The target is the DUF4369 domain-containing protein from Nonlabens sp. YIK11.

Target sequence: MATFIVNAQDESGTVYLKDGTVKSGLVKSRFFGGFKFKSNESAEAIDYKASEVSGVDVDGKRYRSITIEDGKEINLLLWVEEGKKNLYLRSTTITTASMNGIPSFTTVITYYLEEGNKVTKLGRRLKKKEYSLFEDCPALIQKIKSKDIKRTDMEGIVRYYNQQCGD

Starting binder, the first baseline: NKEKTRKRFNELADEAIEEFKSDFPGKEFKARTEFFDLEDKYAMIVKLPLKDGKINPVNVLTNKKDQ

Here is the predicted structure of the unmutated complex.
């Protein structure tokens, strides 16, 4: 069980509401999900859940509300590749105890690939059975098989697809 | 330094507790924090388990040591 690490200061950001409204102001991550928004430093904070927005841009990063786990969760995920196929990243920190009681902190990365209404959960590495997601681009598959693009470079795989394939 | 970081982490943990209370009004929970002085960083684990046992929120705070 893990949650994200919070840097607790307001940053300039933009909120995208589901009705298309766009709000600019100060954004601060909440410790257990969602974020706080203020139109200015003296304004009352508004709490937003991932389910209440389309997304938020803050600190140079773009987050979008993505339905995952077969519709059971809506999370703000980092939008890392944009195009015909959108790639989102979920990063969580977990703790494990060592034999002497000193914790170890491990980052678990999960990718989510979106095309149309379909969202596919991917691990850190593209599995052979997942090559079918990119089969309309034989050049990409060939580059993966030749190791010109590594299976562990999920962002590079999707970037190549969006730049060279997918019309 | 260590003591400034511990104080800051405690302030952040208090803020997390208030956010949790806002999210789960009327729910009972036990807040637990544990501070660690590691080789390259300071860390604090913040746990807010509900007494009804349904969820065990955890947050990890870290700050790299100056050098």
């Amino acid at each position: 069980m893990a949650t994200f690490i919070v840097n607790a200061q307001d940053e300039s950001g933009t909120v995208y509401l589901k009705d298309g409204t766009v709000k600019s102001g100060l954004v601060k991550s909440r410790f257990f999900g969602g974020f706080k928004f203020k139109s200015n430093e003296s304004a009352e904070a508004i709490d937003y859940k991932a389910s209440e927005v389309s997304g938020v841009d803050v600190d140079g990063k773009r987050y979008r509300s993505i339905t995952i786990e077969d519709g059971k969760e809506i999370n703000l995920l980092l939008w890392v590749e944009e195009g015909k196929k959108n790639l989102y990243l979920r990063s969580t920190t977990i703790t494990t105890a060592s034999m002497n009681g000193i914790p170890s902190f491990t980052t678990v990365i999960t990718y989510y690939l979106e095309e149309g209404n379909k969202v596919t959960k991917l691990g850190r590495r593209l599995k052979k059975k997942e090559y079918s997601l990119f089969e309309d681009c034989p050049a990409l598959i060939q580059k993966i098989k030749s190791k010109d693009i590594k299976r562990t470079d999920m962002e590079g795989i999707v970037r190549y697809y969006n730049q060279q394939c997918g019309d | 330094n260590k003591e400034k970081t511990r104080k800051r982490f405690n302030e952040l943990a208090d803020e997390a507790i208030e956010e949790f209370k806002s999210d789960f009004p009327g729910k009972e929970f036990k807040a637990r924090t544990e501070f660690f002085d590691l080789e390259d960083k300071y860390a604090m684990i913040v746990k807010l388990p509900l007494k009804d046992g349904k969820i065990n929120p955890v947050n990890v705070l870290t700050n790299k040591k100056d050098q």

Every complex described here, and every verdict on binding, comes from structure prediction; nothing has been measured at the bench.

## Variant 1: A16T

Ala16 sits on the binder's first helix, where its small side chain packs against the target's Phe31. The substitution A16T adds bulk and a hydroxyl group. The predicted outcome is that A16T destabilizes the complex with the target, a plain loss, so the baseline stays as it was. The model no longer settles on a trustworthy docked arrangement, so there are no new contacts to read. A likely reason is that threonine is too bulky for the space beside Phe31.

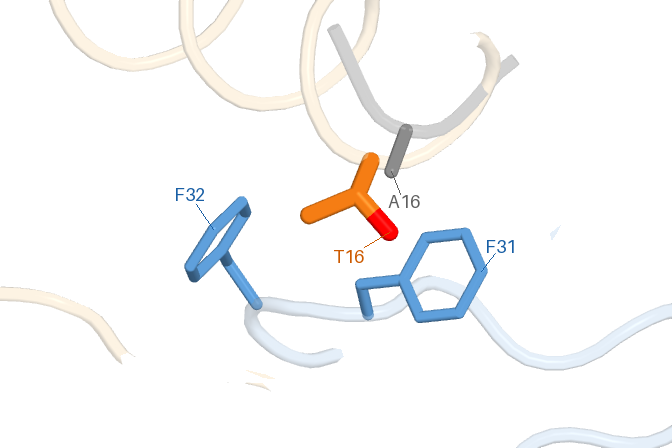
Close-up of A16T, with the old side chain in gray, the new one in orange and the target's Phe31 and Phe32 in blue. These views use one predicted model apiece and draw its polar contacts as dashes; the text counts only contacts that most of the models share.

## Variant 2: V58F and L61E

Both substitutions fall on the binder's third strand. Val58 makes a backbone hydrogen bond to the target's Thr3, while Leu61 only grazes the target's Ile5 and Phe31. Our model estimates that V58F and L61E together do not change binding, and the baseline is kept. Phe58 now packs on the target's Phe31, but the bond to Thr3 is gone. Glu61 has only slight contact with the target's Thr93 and Phe105. Nearby, Asn59 gains packing on Phe105 but loses its bond to the backbone of Phe31. Contacts gained and lost probably offset each other.

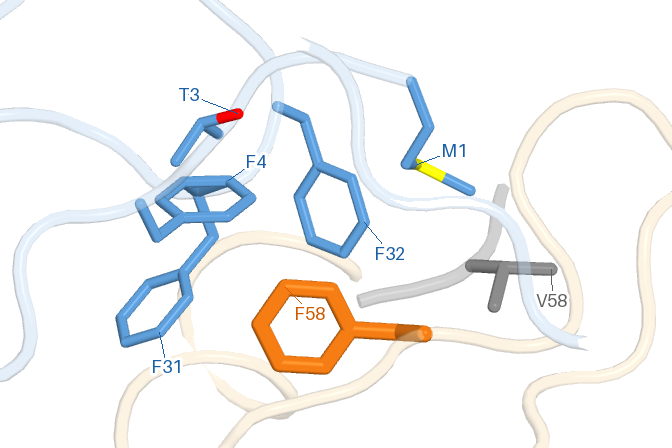
Close-up of V58F with the target's Met1, Thr3, Phe4, Phe31 and Phe32.

## Variant 3: L48M

Leu48, on the binder's second strand, packs on the target's Phe32. L48M exchanges one flexible, greasy side chain for another. Relative to the baseline, L48M is predicted not to alter the association with the target, and it is not carried forward. Met48 packs on the same Phe32, which fits the result: the two side chains are similar in size and both are hydrophobic.

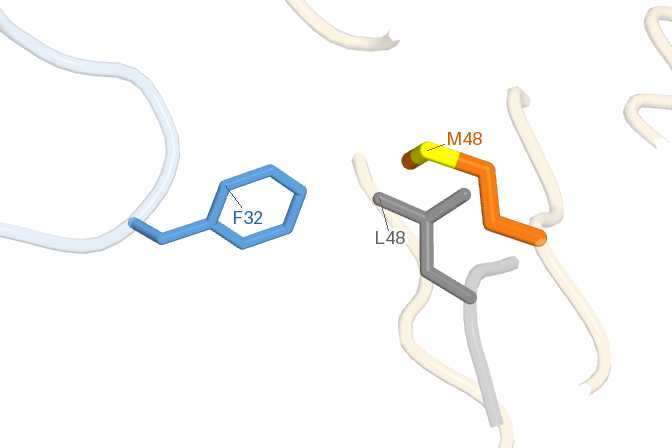
Close-up of L48M with the target's Phe32.

## Variant 4: E19D, F36I, L38Q and N56F

Glu19, on the first helix, packs on the target's Arg30, Phe31 and Lys36, and its side chain hydrogen-bonds to the backbone of Phe31. On the first strand, Phe36 packs on the target's Pro103 and Leu38 on its Phe105. Asn56, on the third strand, has no steady contact. Taken together, the four substitutions seem, in the predictions, not to matter for binding, and the baseline stands. Asp19 keeps the bond to Phe31 and forms a salt bridge with Lys36. Ile36 still packs on Pro103, Gln38 hydrogen-bonds to that proline's backbone, and Phe56 packs on the target's Met1 and Phe32. Aspartate keeps the negative charge of glutamate, which may be why position 19 tolerates it here.

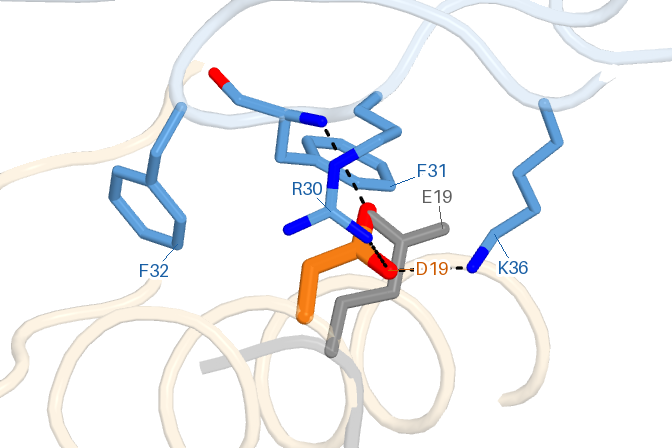
Close-up of E19D with the target's Arg30, Phe31, Phe32 and Lys36.

## Variant 5: R8M and E19R

Both residues lie on the first helix. Arg8 has only slight contact with the target's Ala8; Glu19 has the contacts with Arg30, Phe31 and Lys36 described above. E19R reverses the charge at that position. Predicted outcome for R8M with E19R: a large loss of affinity. The baseline is unchanged, and no reliable docked arrangement emerges. Arginine would bring a positive charge close to the target's Arg30 and Lys36, so repulsion is a plausible cause, although R8M was changed at the same time.

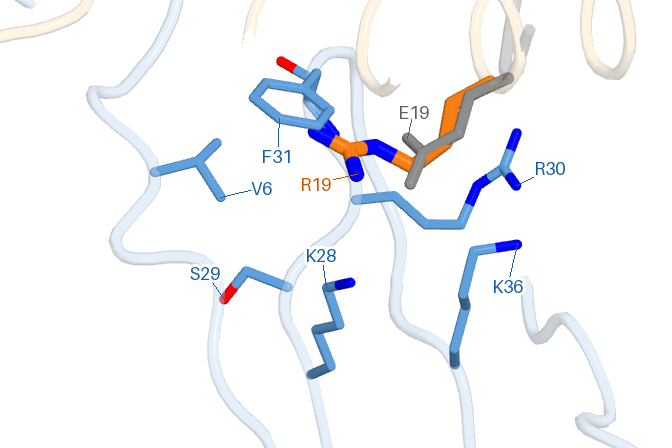
Close-up of E19R, laid onto the earlier design's pose, with the target's Val6, Lys28, Ser29, Arg30, Phe31 and Lys36.

## Variant 6: E19F

Here Glu19 changes alone. The baseline residue packs on the target's Arg30, Phe31 and Lys36 and bonds to the backbone of Phe31; E19F replaces its charge with an aromatic ring. The binder is predicted to be looser than the baseline, by a plain margin, and the substitution is dropped. Its placement on the target cannot be modelled with confidence. Phenylalanine could in principle stack on Phe31, but it has no negative charge to offer Arg30 and Lys36, which probably matters more.

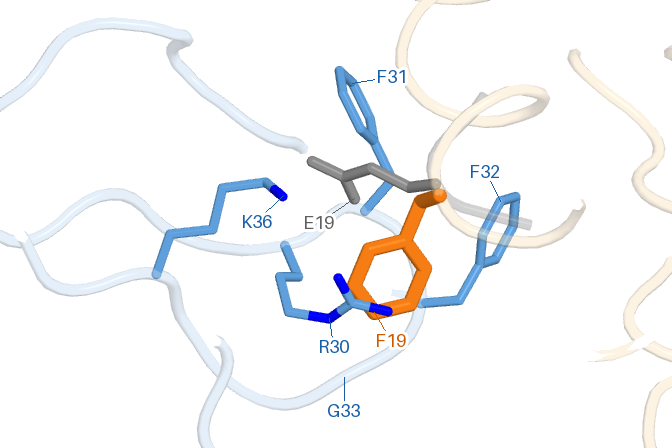
Close-up of E19F, laid onto the earlier design's pose, with the target's Arg30, Phe31, Phe32, Gly33 and Lys36.

## Variant 7: N59Y

Asn59, on the third strand, hydrogen-bonds to the target's Thr3 and to the backbone of its Phe31, and packs on Phe32. N59Y puts a large aromatic side chain there. The predicted outcome is that N59Y leaves the complex with the target unchanged, and the baseline remains. Tyr59 bonds to the backbone of the target's Phe4 and packs on Ile5, Val6 and Phe31, while the binder's Glu19 loses its packing on Lys36. New hydrophobic contact probably makes up for the lost polar contact.

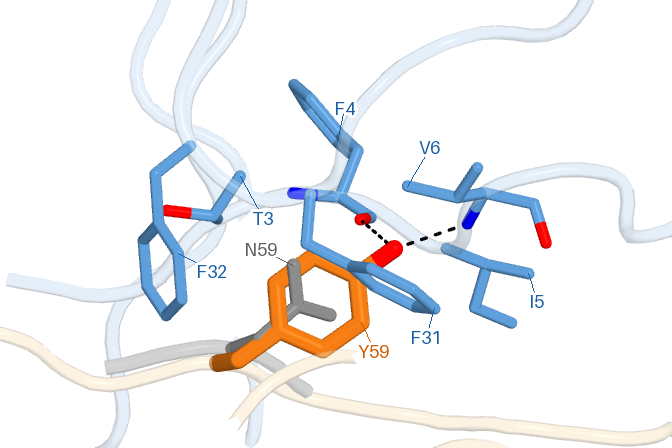
Close-up of N59Y with the target's Thr3, Phe4, Ile5, Val6, Phe31 and Phe32.

## Variant 8: A16S and N59L

Ala16 packs on the target's Phe31, and Asn59 has the polar contacts just described. A16S adds only a small hydroxyl group; N59L removes the polar group altogether. Our model estimates that the pair does not change binding, so neither is carried forward. Ser16 packs on the target's Phe31 and Phe32, and Leu59 packs on Phe4, Phe31 and Phe32. Serine is smaller than threonine, which may explain why it fits at position 16.

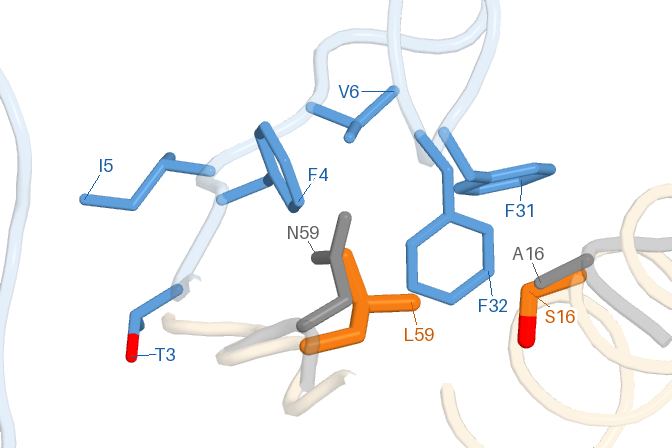
Close-up of N59L and A16S with the target's Thr3, Phe4, Ile5, Val6, Phe31 and Phe32.

## Variant 9: E39P

Glu39 lies in a loop of the binder and has no steady contact with the target. E39P swaps a flexible, charged residue for a rigid one. Relative to the baseline, E39P is predicted to strengthen the association with the target, a plain gain, and it is carried forward into a new baseline. Pro39 touches nothing on the target either. Elsewhere, Glu19 gains a salt bridge with the target's Arg30, plus packing on Phe32 and a bond to its backbone, and gives up Lys36. Direct contacts do not explain the gain; a stiffer loop is one possibility.

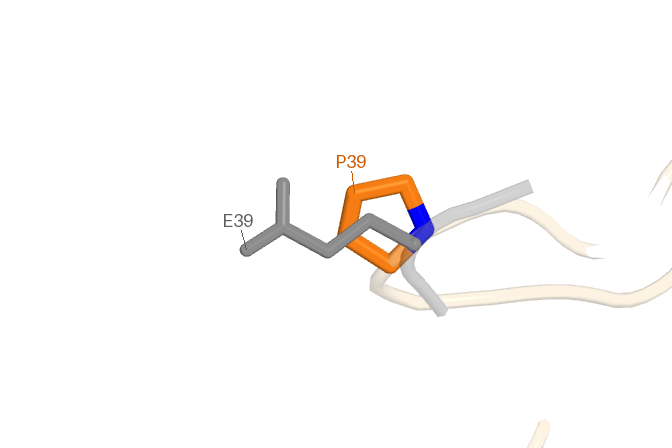
Close-up of E39P, where no target residue is close enough to be drawn.

## Variant 10: E19S and K41E

In the new baseline, Glu19 packs on the target's Arg30, Phe31 and Phe32, forms a salt bridge with Arg30, and bonds to the backbones of both phenylalanines. Lys41, on the second strand, has no steady contact. E19S and K41E together seem, in the predictions, to hurt binding badly, and the baseline holds. The modelled complex is too uncertain to describe. Serine is short and uncharged, so it cannot replace the salt bridge, though K41E may also contribute.

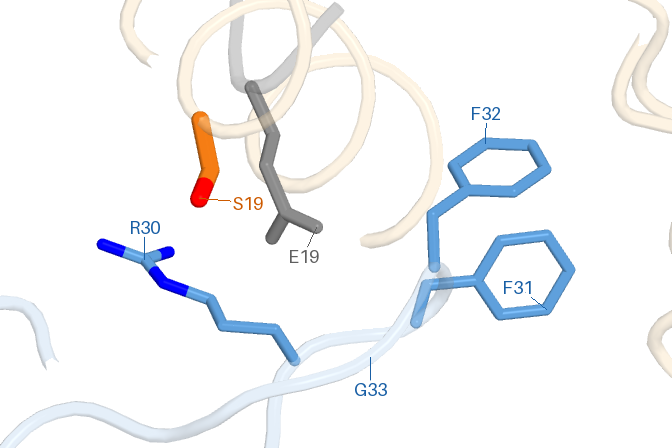
Close-up of E19S with the target's Arg30, Phe31, Phe32 and Gly33.

## Variant 11: E19L, F20Y, D23R and L38M

Three of these residues lie on the first helix: Glu19, with the contacts just listed; Phe20, which packs on the target's Phe32; and Asp23, which forms a salt bridge with Arg30. Leu38, on the first strand, packs on Phe105. Predicted outcome: a large loss of affinity, with the baseline retained. No dependable interface can be read. E19L and D23R remove two negative charges facing Arg30, and D23R adds a positive one, a likely source of trouble that this combination cannot isolate.

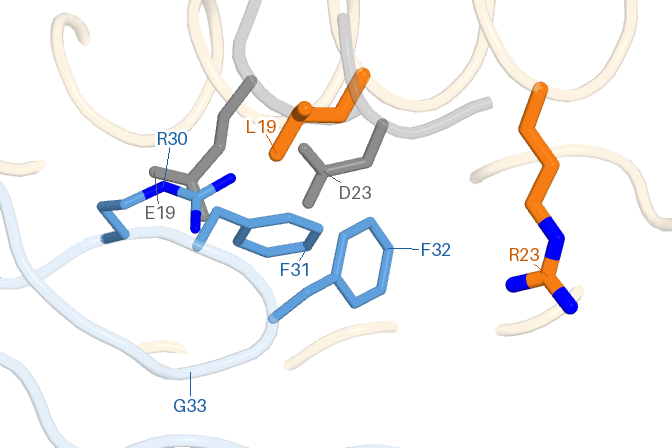
Close-up of E19L and D23R with the target's Arg30, Phe31, Phe32 and Gly33.

## Variant 12: L12V, E15Q, E19L and F36Y

Leu12 packs on the target's Phe31. Glu15 does too, and forms a salt bridge with Lys28. Glu19 holds Arg30 and the two phenylalanines, and Phe36 packs on Pro103. With all four substituted, the binder is predicted to be far looser than the baseline, which stays in place. The model gives no firm docking. E15Q and E19L both remove negative charge opposite basic target residues, which probably contributes; the share of each substitution is unknown.

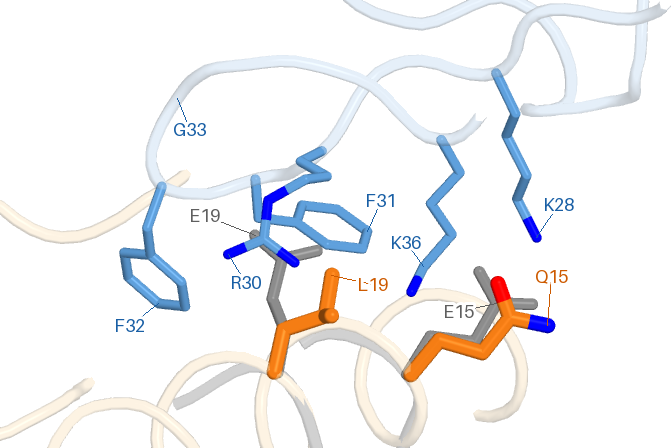
Close-up of E19L and E15Q, laid onto the earlier design's pose, with the target's Lys28, Arg30, Phe31, Phe32, Gly33 and Lys36.

## Variant 13: F36Y and V60L

Phe36 packs on the target's Pro103, and Val60, on the third strand, packs on its Ile5. F36Y adds a hydroxyl to the ring; V60L lengthens a greasy side chain. The predicted outcome is that the pair stabilizes the complex with the target, a plain gain, and both substitutions join the baseline. Tyr36 still packs on Pro103, whereas Leu60 has only light contact with Ile5 and Phe31. These contacts do not explain the improvement, and neither substitution can be credited alone.

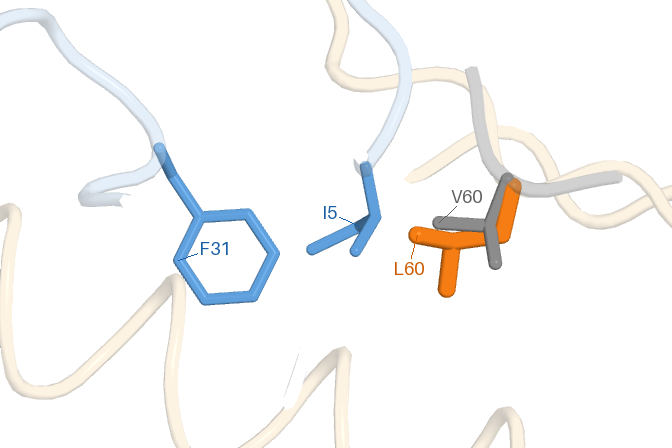
Close-up of V60L with the target's Ile5 and Phe31.

## Variant 14: A16G and V58L

Ala16 packs on the target's Phe31; Val58 now packs on both Phe31 and Phe32. A16G removes a methyl group, and V58L adds length. Our model estimates that the pair diminishes binding plainly, and the baseline is kept. Gly16 has only slight contact with the two phenylalanines, Leu58 packs on both as before, and Glu19 loses its salt bridge with Arg30. Glycine has no side chain to fill the space by Phe31, a plausible part of the loss.

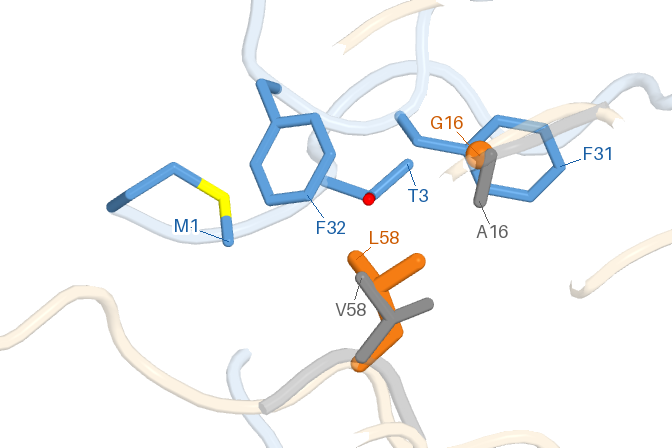
Close-up of V58L and A16G with the target's Met1, Thr3, Phe31 and Phe32.

## Variant 15: L12W, L38E, I45F and L48I

Leu12 packs on the target's Phe31, Leu38 on Phe105, Ile45 on Pro103 and Phe105, and Leu48 on Phe32. Relative to the baseline, the four substitutions are predicted to weaken the association with the target severely, and none is kept. The binder shifts on the target. Trp12 packs on Ala8 and Phe31, and Phe45 keeps only Pro103, while Glu38 and Ile48 have no steady contact. Glu19 trades Arg30 for Lys36. Placing a charge near greasy Phe105 is probably unfavorable, but the combination hides individual effects.

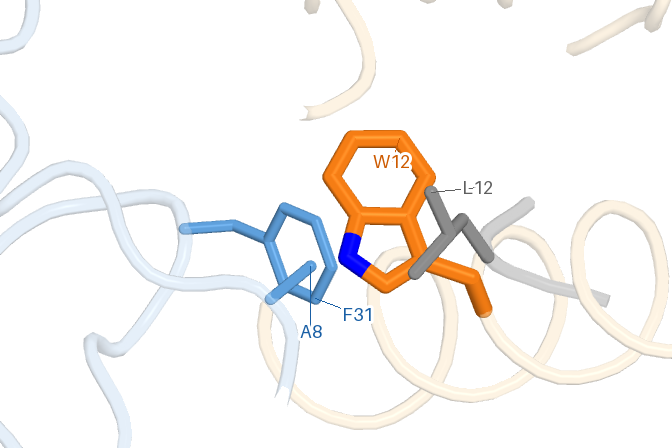
Close-up of L12W with the target's Ala8 and Phe31.

## Variant 16: K47R, L48M, P49I and P57Q

Leu48 packs on the target's Phe32, and Pro57, on the third strand, lightly touches Met1 and Ala2. Lys47 and Pro49, on the second strand, have no steady contact. Together the four substitutions seem, in the predictions, to help binding plainly, and all are carried forward. Met48 stays on Phe32, and Arg47 and Ile49 remain without contacts. Gln57 forms a backbone-to-backbone hydrogen bond with Ala2 and another hydrogen bond to Thr95, and Asn59 gains bonds to Ala2 and Thr3. Proline has no backbone N–H and glutamine does, so P57Q may matter most, though nothing isolates it.

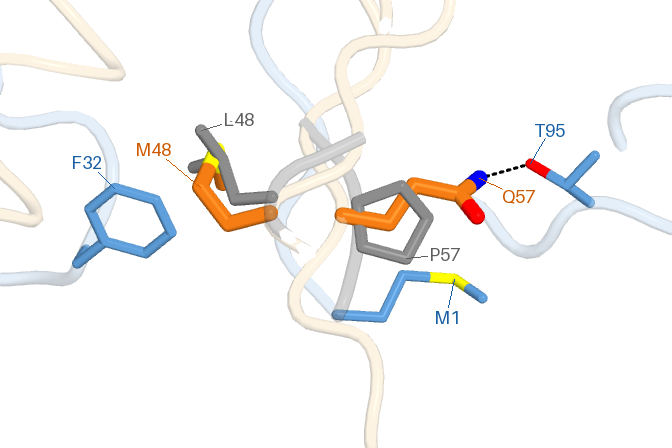
Close-up of P57Q and L48M with the target's Met1, Phe32 and Thr95.

## Variant 17: F9Y, E15Q, E19R and D23N

All four residues lie on the first helix. Phe9 packs on the target's Val6, Glu15 pairs with Lys28, and Glu19 and Asp23 both pair with Arg30. Predicted outcome: a large loss of affinity, and the baseline is untouched. No convincing complex is modelled. Three acidic residues vanish and a positive one appears opposite a basic patch, so lost attraction and new repulsion are the likely reasons, with F9Y's part unknown.

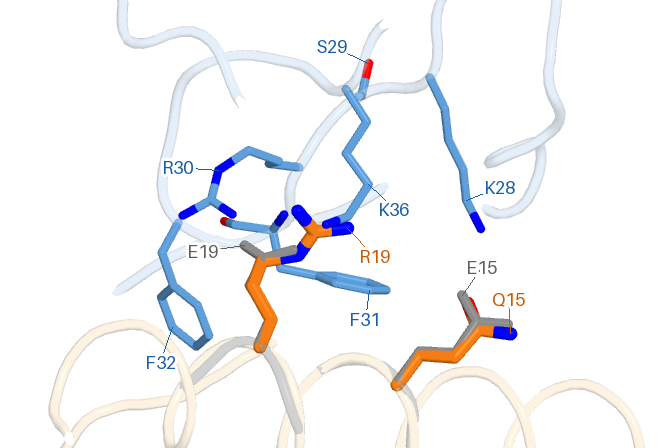
Close-up of E19R and E15Q, laid onto the earlier design's pose, with the target's Lys28, Ser29, Arg30, Phe31, Phe32 and Lys36.

## The final design

The overall best is variant 16, which carries F36Y, E39P, K47R, L48M, P49I, P57Q and V60L. It is predicted to bind far more strongly than the starting design.

Final binder sequence: NKEKTRKRFNELADEAIEEFKSDFPGKEFKARTEFYDLPDKYAMIVRMILKDGKINQVNLLTNKKDQ

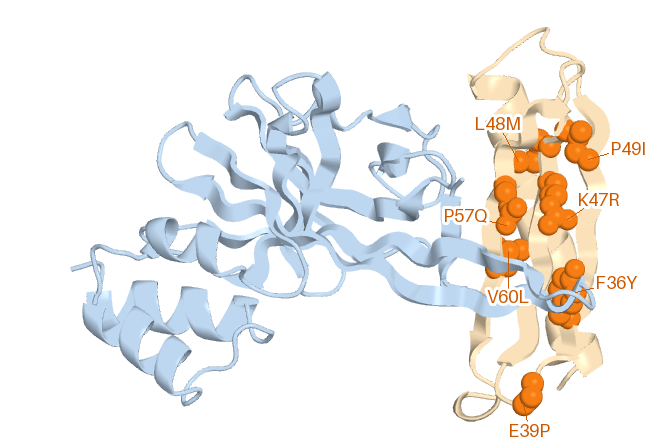
The whole final complex, with the target in pale blue, the binder in pale orange and the side chains that differ from the start as orange spheres.

## What this target wants from a binder

The predictions favor an acidic face on the first helix. Glu15, Glu19 and Asp23 answer the target's basic Lys28 and Arg30. Position 19 is the clearest case: phenylalanine alone costs binding, and serine, leucine and arginine all appear in losing combinations, while aspartate is tolerated in a mixed variant. The evidence for positions 15 and 23 comes only from combinations.

Beside the target's Phe31, position 16 wants a small side chain. Alanine works and serine appears acceptable; threonine is too much, and glycine may be too little.

Greasy side chains suit the contacts with Phe32, Pro103 and Phe105. Leucine and methionine are interchangeable at position 48 when tested alone. Position 36 accepts phenylalanine or tyrosine, and perhaps isoleucine. At position 38, leucine is the safe choice; glutamate appears only in a losing combination, so a charge there is best avoided.

The third strand pairs with the target's edge near Ala2, Thr3 and Phe4. Position 59 is forgiving, accepting asparagine, tyrosine or, alongside A16S, leucine. Glutamine at 57 adds hydrogen bonds in a winning combination.

Finally, residues away from the interface can count: E39P is predicted to help on its own without touching the target.